# Worked mutants of a minibinder against an HTH cro/C1-type domain protein

The target is an HTH cro/C1-type domain-containing protein; domains of this family typically bind DNA.

Target sequence: MLTEEKYKNFLASELFLARKKSKLTQDNVADILVDKYKIRANRTTIAKYENGLQTPPLYTLQCLSNIYNCEIINFFHNINNDKNYLAYGGKHISAKKENLLKQIAEKNIPDAILDLIQNAIEQY

The site lies mostly on the target's helices. Phe10, Phe16, Leu17 and Leu53 offer greasy surface, Asn9, Ser13 and Asn51 offer polar groups, and charge comes from Glu5, Glu14 and Glu50 on one side of the ledger and Arg19, Lys20, Arg43 and Lys48 on the other.

The binder is an 86-residue minibinder that meets this site with its helices 2 and 4.

Starting design: MEELRRGLERARRDPQMSQDDYADLGNEMFYNYNETSSRADRRELLRLMKETHTLAGQRAREGGEPDEAVAMAFERAEQLQRKLDQ

Here is the predicted structure of the unmutated complex.
């Protein structure tokens, strides 16, 4: 059963990971919240979120998802200790596969290449 | 786990680490704490977290920059330890 404490631990870990992937310091994030979104924050505010000591208000969480360039739903979906399992239709997905999917989404891949990938999958 | 232990040992020897660096190390330990189902691993990770936050607090005081979040993070690791020991 998802308890409030388990959710706070999950959210803290997700916020930390998202910030690290974005290559931002806690100070950087706080400054953006203040300057762009007019939210009172400092490094300690971000630290408390990332240690599960404080839960960000929903608006702040939306702003953080924008800052980290990720979907806000990523902060809500770890009920069974496996966030990737829930995100990918109840299936585990390797780090290699996850990274490849991100590259496909981020790059302008020609249809000819997509066709090759699809054909390889169908032969599998 | 061994990489986290080595990270802490490097932190002990490097007086120039920033409070952001200590927070990153401790949060990496906390991330691993949330990902494992091993009770033994959880105990070790909480021990490492407490040591990391203790070091961070010492360095903050030496720099004249007390850090409330460091003290609170230590207390949270203590709370998690007490629950794990039940």
């Amino acid at each position: 059963m998802l308890t409030e404490e388990k959710y706070k631990n999950f959210l803290a870990s997700e916020l930390f990971l998202a910030r690290k992937k974005s290559k931002l310091t806690q100070d950087n994030v706080a400054d953006i919240l203040v300057d762009k979104y007019k939210i009172r924050a400092n490094r300690t505010t971000i630290a408390k979120y990332e240690n599960g000591l404080q839960t960000p208000p929903l608006y702040t969480l939306q702003c953080l998802s924008n800052i980290y360039n990720c979907e806000i739903i990523n902060f809500f979906h770890n009920i069974n200790n496996d966030k990737n399992y829930l995100a990918y239709g109840g299936k585990h997905i390797s780090a290699k596969k996850e990274n490849l999917l991100k590259q496909i989404a981020e790059k302008n891949i020609p249809d000819a290449i997509l066709d090759l990938i699809q054909n390889a999958i169908e032969q599998y | 786990m061994e990489e986290l232990r080595r990270g802490l040992e490097r932190a002990r020897r490097d007086p120039q680490m920033s409070q952001d660096d200590y927070a990153d190390l401790g949060n990496e330990m906390f991330y691993n704490y949330n990902e494992t189902s091993s009770r033994a691993d959880r105990r070790e990770l909480l021990r490492l977290m407490k040591e990391t936050h203790t070091l961070a607090g010492q360095r903050a005081r030496e720099g004249g920059e007390p850090d409330e979040a460091v003290a609170m993070a230590f207390e949270r690791a203590e709370q998690l330890q007490r629950k794990l020991d039940q």

All structures and effects here are computed, each effect resting on how a structure prediction model scores the interface; nothing is measured, and real binding is unknown. Each mutant is built on the incumbent, the best design so far.

## 1. N27Y, Y31L, E68Y

Problem: Two replacements fall on helix 2 of the binder, N27Y and Y31L, and one on helix 4, E68Y. How does predicted binding respond?

Solution: Predicted binding is weaker, so the starting design remains the incumbent. There, the binder's Asn27 packs on the target's Phe16 and Glu50 and hydrogen-bonds to Glu50, Tyr31 packs on Ser13 and Leu17, and Glu68 forms a salt bridge with Lys48. The mutant's modelled placement is too uncertain to show what replaces them. One likely factor is charge: Tyr68 cannot pair with Lys48 as Glu68 does.

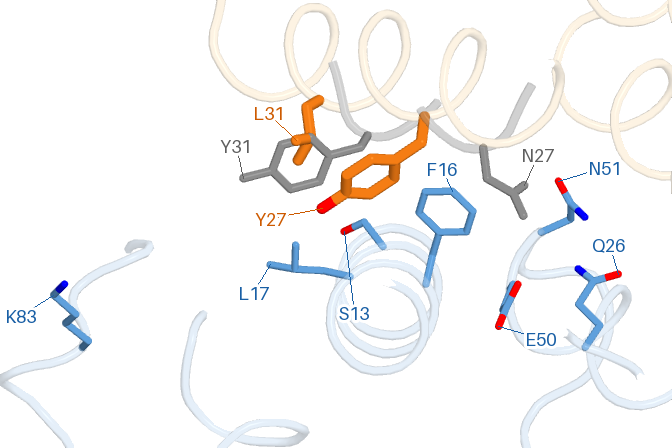
Close-up of N27Y and Y31L, old side chains gray and new ones orange, with the target's Ser13, Phe16, Leu17 and Glu50 among the residues in blue. Here and below, any dashes link polar atoms that lie close in one sampled model; the text counts only contacts that most of the models share.

## 2. F30I, N34L, R76L

Problem: Three binder side chains become aliphatic: F30I and N34L on helix 2, R76L on helix 4. Does the site accept them?

Solution: The mutant has lower predicted affinity, and the incumbent stays. In the incumbent, Phe30 packs on the target's Asn9 and Asn51. Asn34 hydrogen-bonds to Ser13 and to the backbone of Asn9, while Arg76 hydrogen-bonds to Asn9 and the backbone of Asn51 and packs on Leu53. No reliable new contacts can be read. Leucine cannot hydrogen-bond through its side chain, which probably hurts at 34 and 76, though the three effects are not separated.

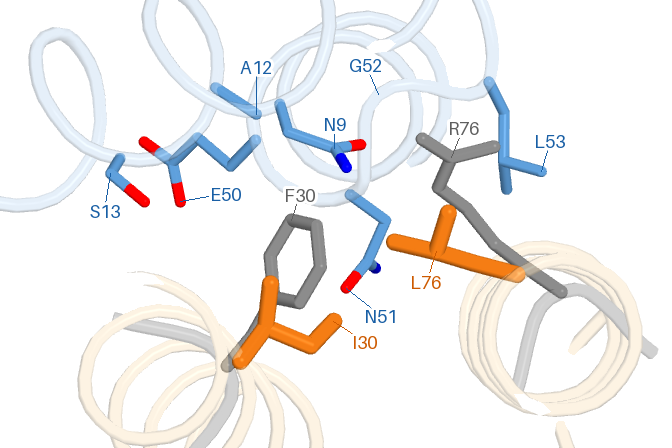
Close-up of F30I and R76L, the variant laid onto the earlier design's pose, with the target's Asn9, Asn51 and Leu53 among the residues drawn.

## 3. N34A, L80S

Problem: N34A trims a side chain on the binder's helix 2, and L80S puts a small polar one on helix 4. What is the effect?

Solution: Again the prediction is weaker binding, and the incumbent is kept. Asn34 makes the hydrogen bonds to the target's Ser13 and Asn9 backbone described above; Leu80 only grazes Glu5 and Asn9. The model does not settle on a dependable pose for the mutant. Alanine has no polar side-chain group to replace Asn34's hydrogen bonds, a plausible cause, but L80S may contribute too.

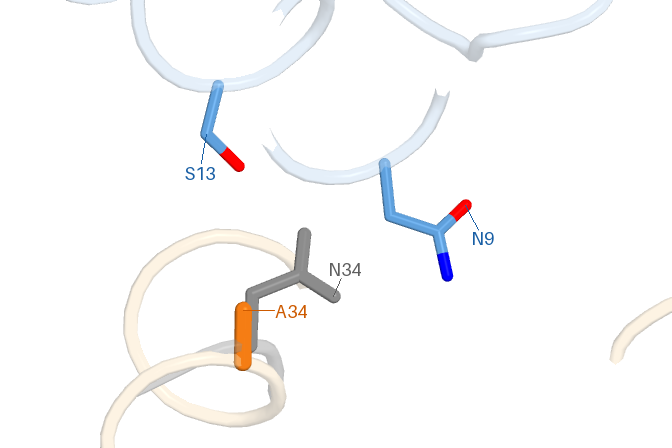
Close-up of N34A, the variant laid onto the earlier design's pose, with the target's Asn9 and Ser13.

## 4. A23S, E35F

Problem: Both replacements are on the binder's helix 2: A23S adds a hydroxyl, and E35F exchanges an acid for an aromatic ring. Is either change felt?

Solution: Predicted affinity is essentially unchanged, and the incumbent is retained. Ala23 only grazes the target's Gln26, whereas Ser23 hydrogen-bonds to it. Glu35 has no lasting contact; Phe35 packs on Phe10 and Asn78. The added contacts look favorable, so they do not explain why the prediction stands still.

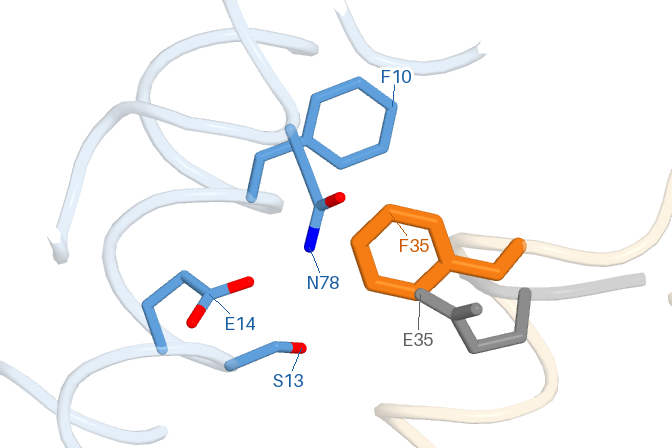
Close-up of E35F, with the target's Phe10, Ser13, Glu14 and Asn78.

## 5. D24G, E28S, D67Y

Problem: Three acids leave the binder: D24G and E28S on helix 2, D67Y on helix 4. What does the loss of negative charge do?

Solution: Predicted binding is weaker, and the incumbent stands. Asp24 forms salt bridges with the target's Arg19 and Lys20 and packs on Phe16 and Lys20; Glu28 also packs on Phe16, and Asp67 pairs with Arg43. The mutant's own contacts cannot be trusted. Since none of the replacements carries a negative charge, lost pairing with the target's basic residues is a reasonable inference.

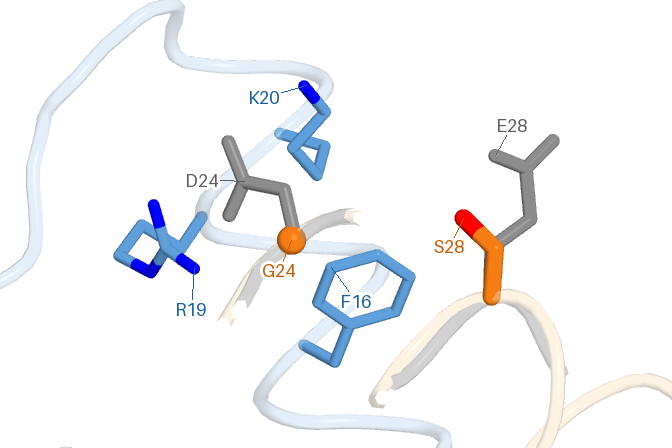
Close-up of D24G and E28S, the variant laid onto the earlier design's pose, with the target's Phe16, Arg19 and Lys20.

## 6. A23S, Y31N

Problem: A23S returns, now beside Y31N, which puts a smaller polar side chain in place of an aromatic one on helix 2. Where does predicted affinity go?

Solution: It is far higher, and this mutant becomes the incumbent. Tyr31 packs on the target's Ser13 and Leu17; Asn31 hydrogen-bonds to Ser13 and packs on Phe16. Ser23 merely grazes Gln26, Arg43 and Ala47. Elsewhere Glu68 gains a hydrogen bond to Asn42, while Asp67 loses its salt bridge with Arg43. Asn31 perhaps suits this partly polar spot better, but the contacts hardly account for so large a gain, and the pair is not separated.

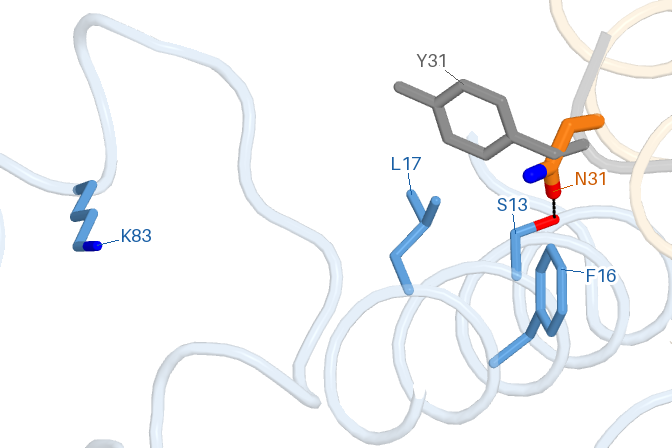
Close-up of Y31N, with the target's Ser13, Phe16, Leu17 and Lys83.

## 7. N34Q, R76V

Problem: N34Q lengthens a side chain on helix 2 while keeping its amide, and R76V removes a charge from helix 4. Does the new incumbent tolerate them?

Solution: Predicted binding is far weaker, so the incumbent is unchanged. Its Asn34 hydrogen-bonds to the target's Ser13, and its Arg76 hydrogen-bonds to the backbone of Asn51 while packing on Asn51 and Leu53. The mutant yields no reliable interface to compare. Valine cannot replace arginine's hydrogen bond, a likely part of the loss; the share due to Gln34 is unclear.

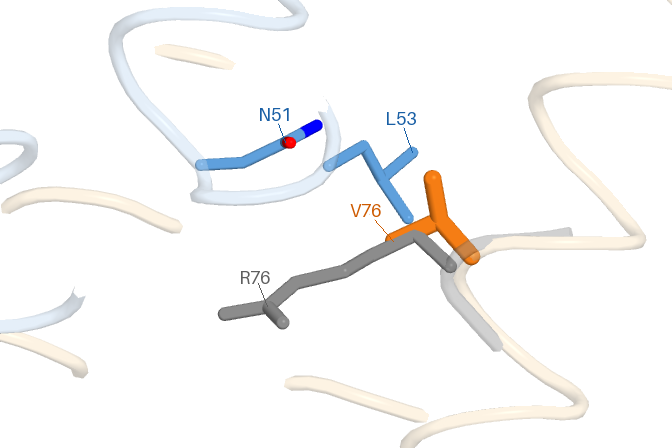
Close-up of R76V, the variant laid onto the earlier design's pose, with the target's Asn51 and Leu53.

## 8. E68T, K83Y

Problem: Two charged residues on the binder's helix 4 become neutral, through E68T and K83Y. What follows?

Solution: Predicted affinity is far lower, and the incumbent holds. Glu68 hydrogen-bonds to the target's Asn42 and packs on Thr44, and Lys83 forms a salt bridge with Glu5. The modelled mutant is too uncertain for its contacts to be read. Tyrosine has no positive charge to offer Glu5, which may matter, although E68T is also present.

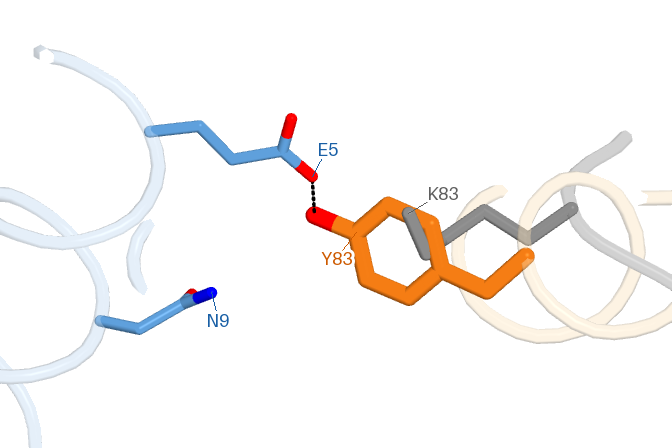
Close-up of K83Y, with the target's Glu5 and Asn9.

## 9. N31I, E75D

Problem: N31I makes position 31 on helix 2 greasy, and E75D shortens an acid on helix 4. Which way does the prediction move?

Solution: It barely moves: predicted binding is about as strong as before, and the incumbent is not replaced. Asn31's hydrogen bond to the target's Ser13 disappears, but Ile31 packs on both Phe16 and Leu17. Glu75 packs on Leu53, whereas Asp75 has no steady contact. Added greasy packing may offset the lost hydrogen bond.

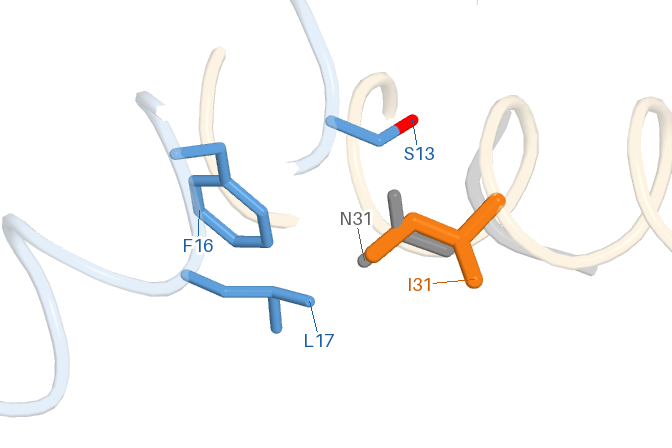
Close-up of N31I, with the target's Ser13, Phe16 and Leu17.

## 10. N34Y, E68S, K83R

Problem: N34Y places a ring on helix 2; on helix 4, E68S removes a charge and K83R keeps one. Can the interface absorb all three?

Solution: The mutant has far lower predicted affinity, and the incumbent remains. At stake are Asn34's hydrogen bond to the target's Ser13, Glu68's contacts with Asn42 and Thr44, and Lys83's salt bridge with Glu5. No new contact can be assigned with confidence. Tyrosine is much bulkier than asparagine and may not fit at 34. Arg83 keeps the positive charge, so charge loss there cannot be the reason.

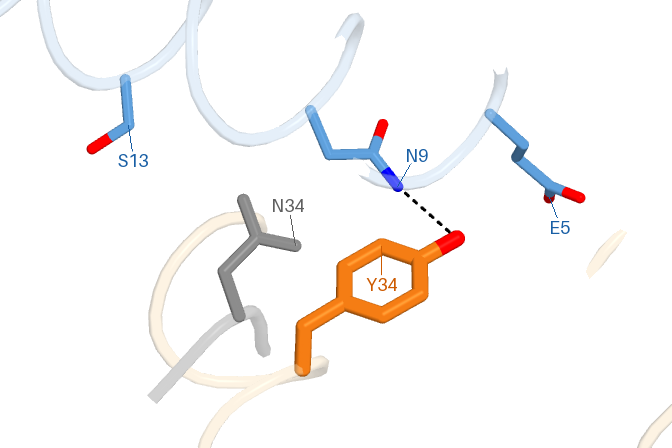
Close-up of N34Y, with the target's Glu5, Asn9 and Ser13.

## 11. D20Q, N31Y

Problem: On helix 2, D20Q neutralizes an acid and N31Y brings back the starting design's tyrosine. Is this a gain or a loss?

Solution: A loss: predicted binding is weaker, and the incumbent stays. Asp20 hydrogen-bonds to the backbone of the target's Gln26 but sits near the like-charged Asp27. Gln20 keeps that bond and adds packing on Thr25. Tyr31 gives up asparagine's contacts with Ser13 and Phe16 for packing on Ser13 and Leu17. Relief of like charge evidently does not rescue the mutant; Tyr31 may be the weaker fit, as the sixth mutant also suggests.

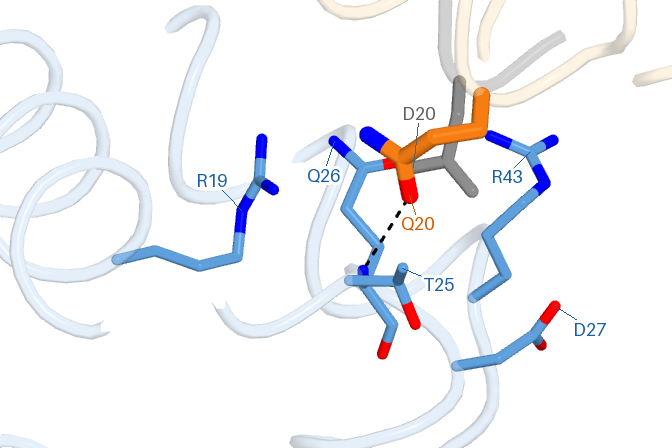
Close-up of D20Q, with the target's Arg19, Thr25, Gln26, Asp27 and Arg43.

## 12. E35F, E75Q

Problem: E35F returns on helix 2, joined by E75Q, which neutralizes an acid on helix 4. What happens this time?

Solution: Predicted affinity is higher, and this mutant becomes the incumbent. Glu35 has no steady contact, while Phe35 packs on the target's Phe10 and Tyr85. Gln75 packs on Leu53 just as Glu75 does. Asn34 gains packing on Phe10, though Asn31 loses its contacts with Ser13 and Phe16. An aromatic ring beside two aromatic target residues is a plausible source of the gain, but E75Q is not ruled out.

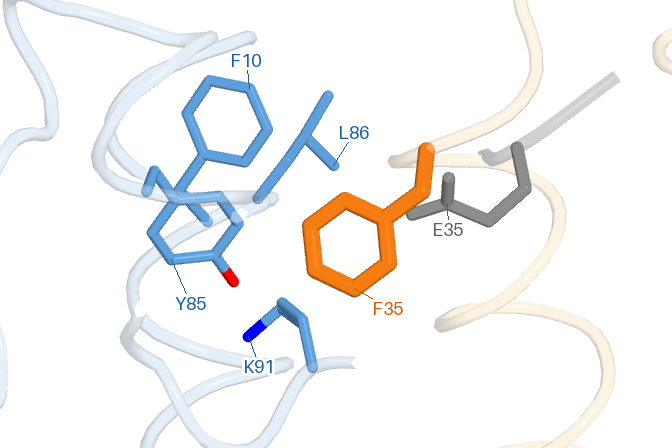
Close-up of E35F, with the target's Phe10, Tyr85, Leu86 and Lys91.

## 13. E28Y, F35Y, E68L

Problem: E28Y and F35Y place tyrosines on helix 2, and E68L puts a greasy side chain on helix 4. Do they help?

Solution: Predicted binding is far weaker, and the incumbent is kept. Tyr28 still packs on the target's Phe16, as Glu28 does. Tyr35 still packs on Phe10 and hydrogen-bonds to Glu14, but no longer touches Tyr85. The clearest damage is at 68: Glu68 hydrogen-bonds to Asn42, packs on Thr44 and pairs with Lys48, while Leu68 has no steady contact. Leucine's lack of charge is a likely contributor.

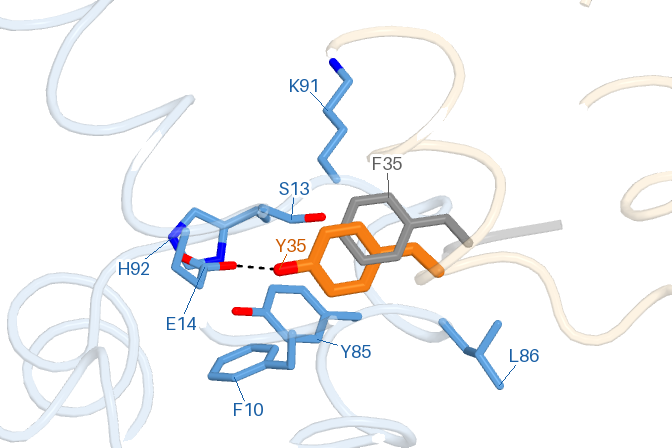
Close-up of F35Y, with the target's Phe10, Glu14 and Tyr85 among the residues drawn.

## 14. N31V, S37D, R39E

Problem: N31V makes position 31 greasy again, while S37D, in a loop, and R39E, on helix 3, add negative charge. What is the net result?

Solution: Predicted affinity is higher, and the mutant takes over as the incumbent. Asn31 packs only on the target's Leu17, whereas Val31 packs on Ser13, Phe16 and Leu17. Positions 37 and 39 have no steady target contact before or after. Valine's greasy surface probably suits Phe16 and Leu17, but the charge changes could also play a part.

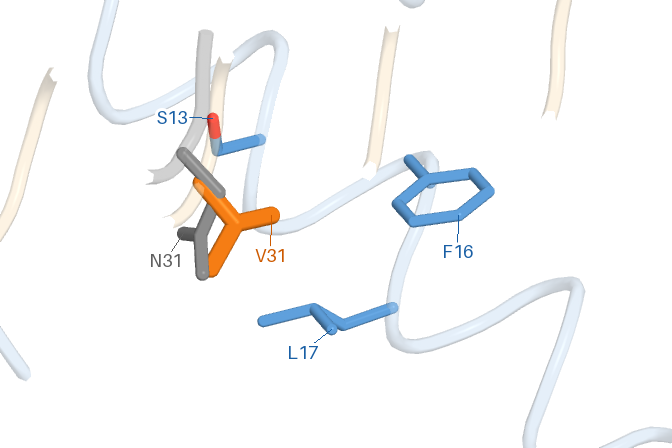
Close-up of N31V, with the target's Ser13, Phe16 and Leu17.

## 15. D20Y, S23L, R76S

Problem: D20Y and S23L enlarge two helix 2 side chains, and R76S cuts one down on helix 4. How does the interface cope?

Solution: Poorly: predicted affinity is far lower, and the incumbent stays. Tyr20 packs on the target's Arg43, and Leu23 has no steady contact. Ser76 hydrogen-bonds to Asn51 but loses Arg76's packing on Asn51 and Leu53. Asn27 also loses its contacts with Glu50. Serine is probably too small to cover what arginine covers, though the three replacements are not separated.

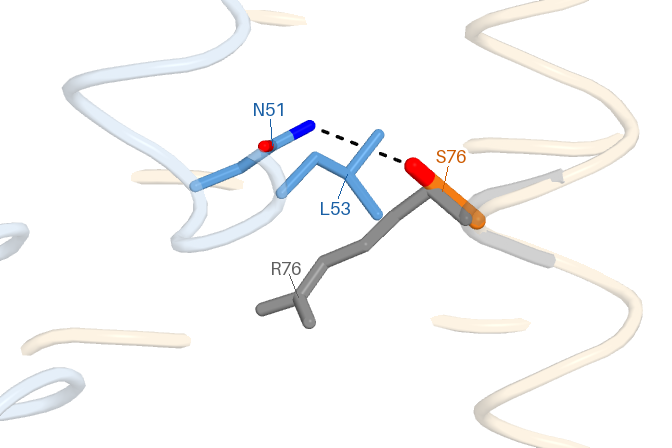
Close-up of R76S, with the target's Asn51 and Leu53.

## 16. F30I, F35M

Problem: Two aromatic residues on helix 2 become aliphatic or thioether side chains, through F30I and F35M. Is greasiness alone enough?

Solution: Apparently not: predicted binding is far weaker, and the incumbent survives. Phe30 packs on the target's Asn9 and Asn51, and Phe35 on Phe10 and Asn78. The mutant's pose is too doubtful to show new contacts. Both replacements stay greasy but lose the flat ring, which may be what these positions need.

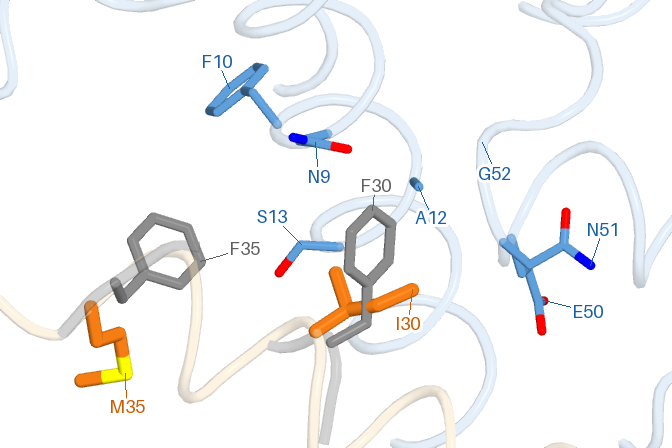
Close-up of F30I and F35M, with the target's Asn9, Phe10 and Asn51 among the residues drawn.

## The best design and what the target wants

The fourteenth mutant is the overall best, with far higher predicted affinity than the starting design. It carries A23S, N31V (Y31V relative to the start), E35F, S37D, R39E and E75Q.

Final design: MEELRRGLERARRDPQMSQDDYSDLGNEMFVNYNFTDSEADRRELLRLMKETHTLAGQRAREGGEPDEAVAMAFQRAEQLQRKLDQ

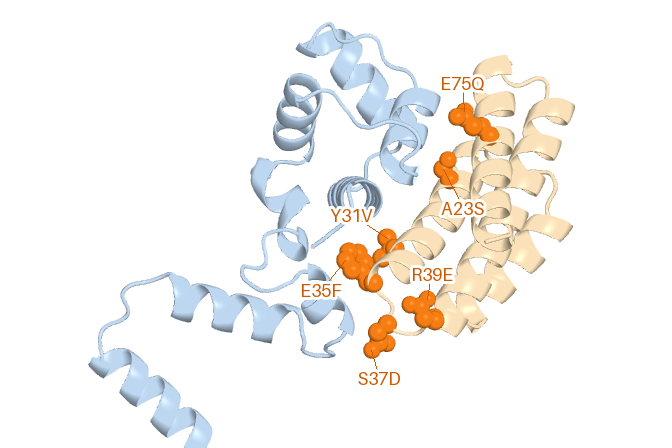
The whole final complex, target pale blue and binder pale orange, with the side chains that differ from the start as orange spheres.

The predictions favor a binder that lays helices 2 and 4 on this site. On helix 2, keep Asn34 for the target's Ser13 and Asn9: leucine, alanine, glutamine and tyrosine all appear in weaker mutants. Keep phenylalanine at 30, and favor it at 35 against Phe10. At 31, valine looks best, with asparagine and isoleucine usable and tyrosine less favored. Acids at 24 and 28 face Phe16, and Asp24 also pairs with Arg19 and Lys20.

On helix 4, Arg76 should stay long and able to hydrogen-bond, to serve Asn51 and Leu53. Glu68 suits Asn42, Thr44 and Lys48, and Lys83 suits Glu5; even arginine at 83 appears only in a far weaker mutant. Avoid stripping these charged and polar groups. Most replacements are tested in company, so these are leanings within the predictions, not isolated effects.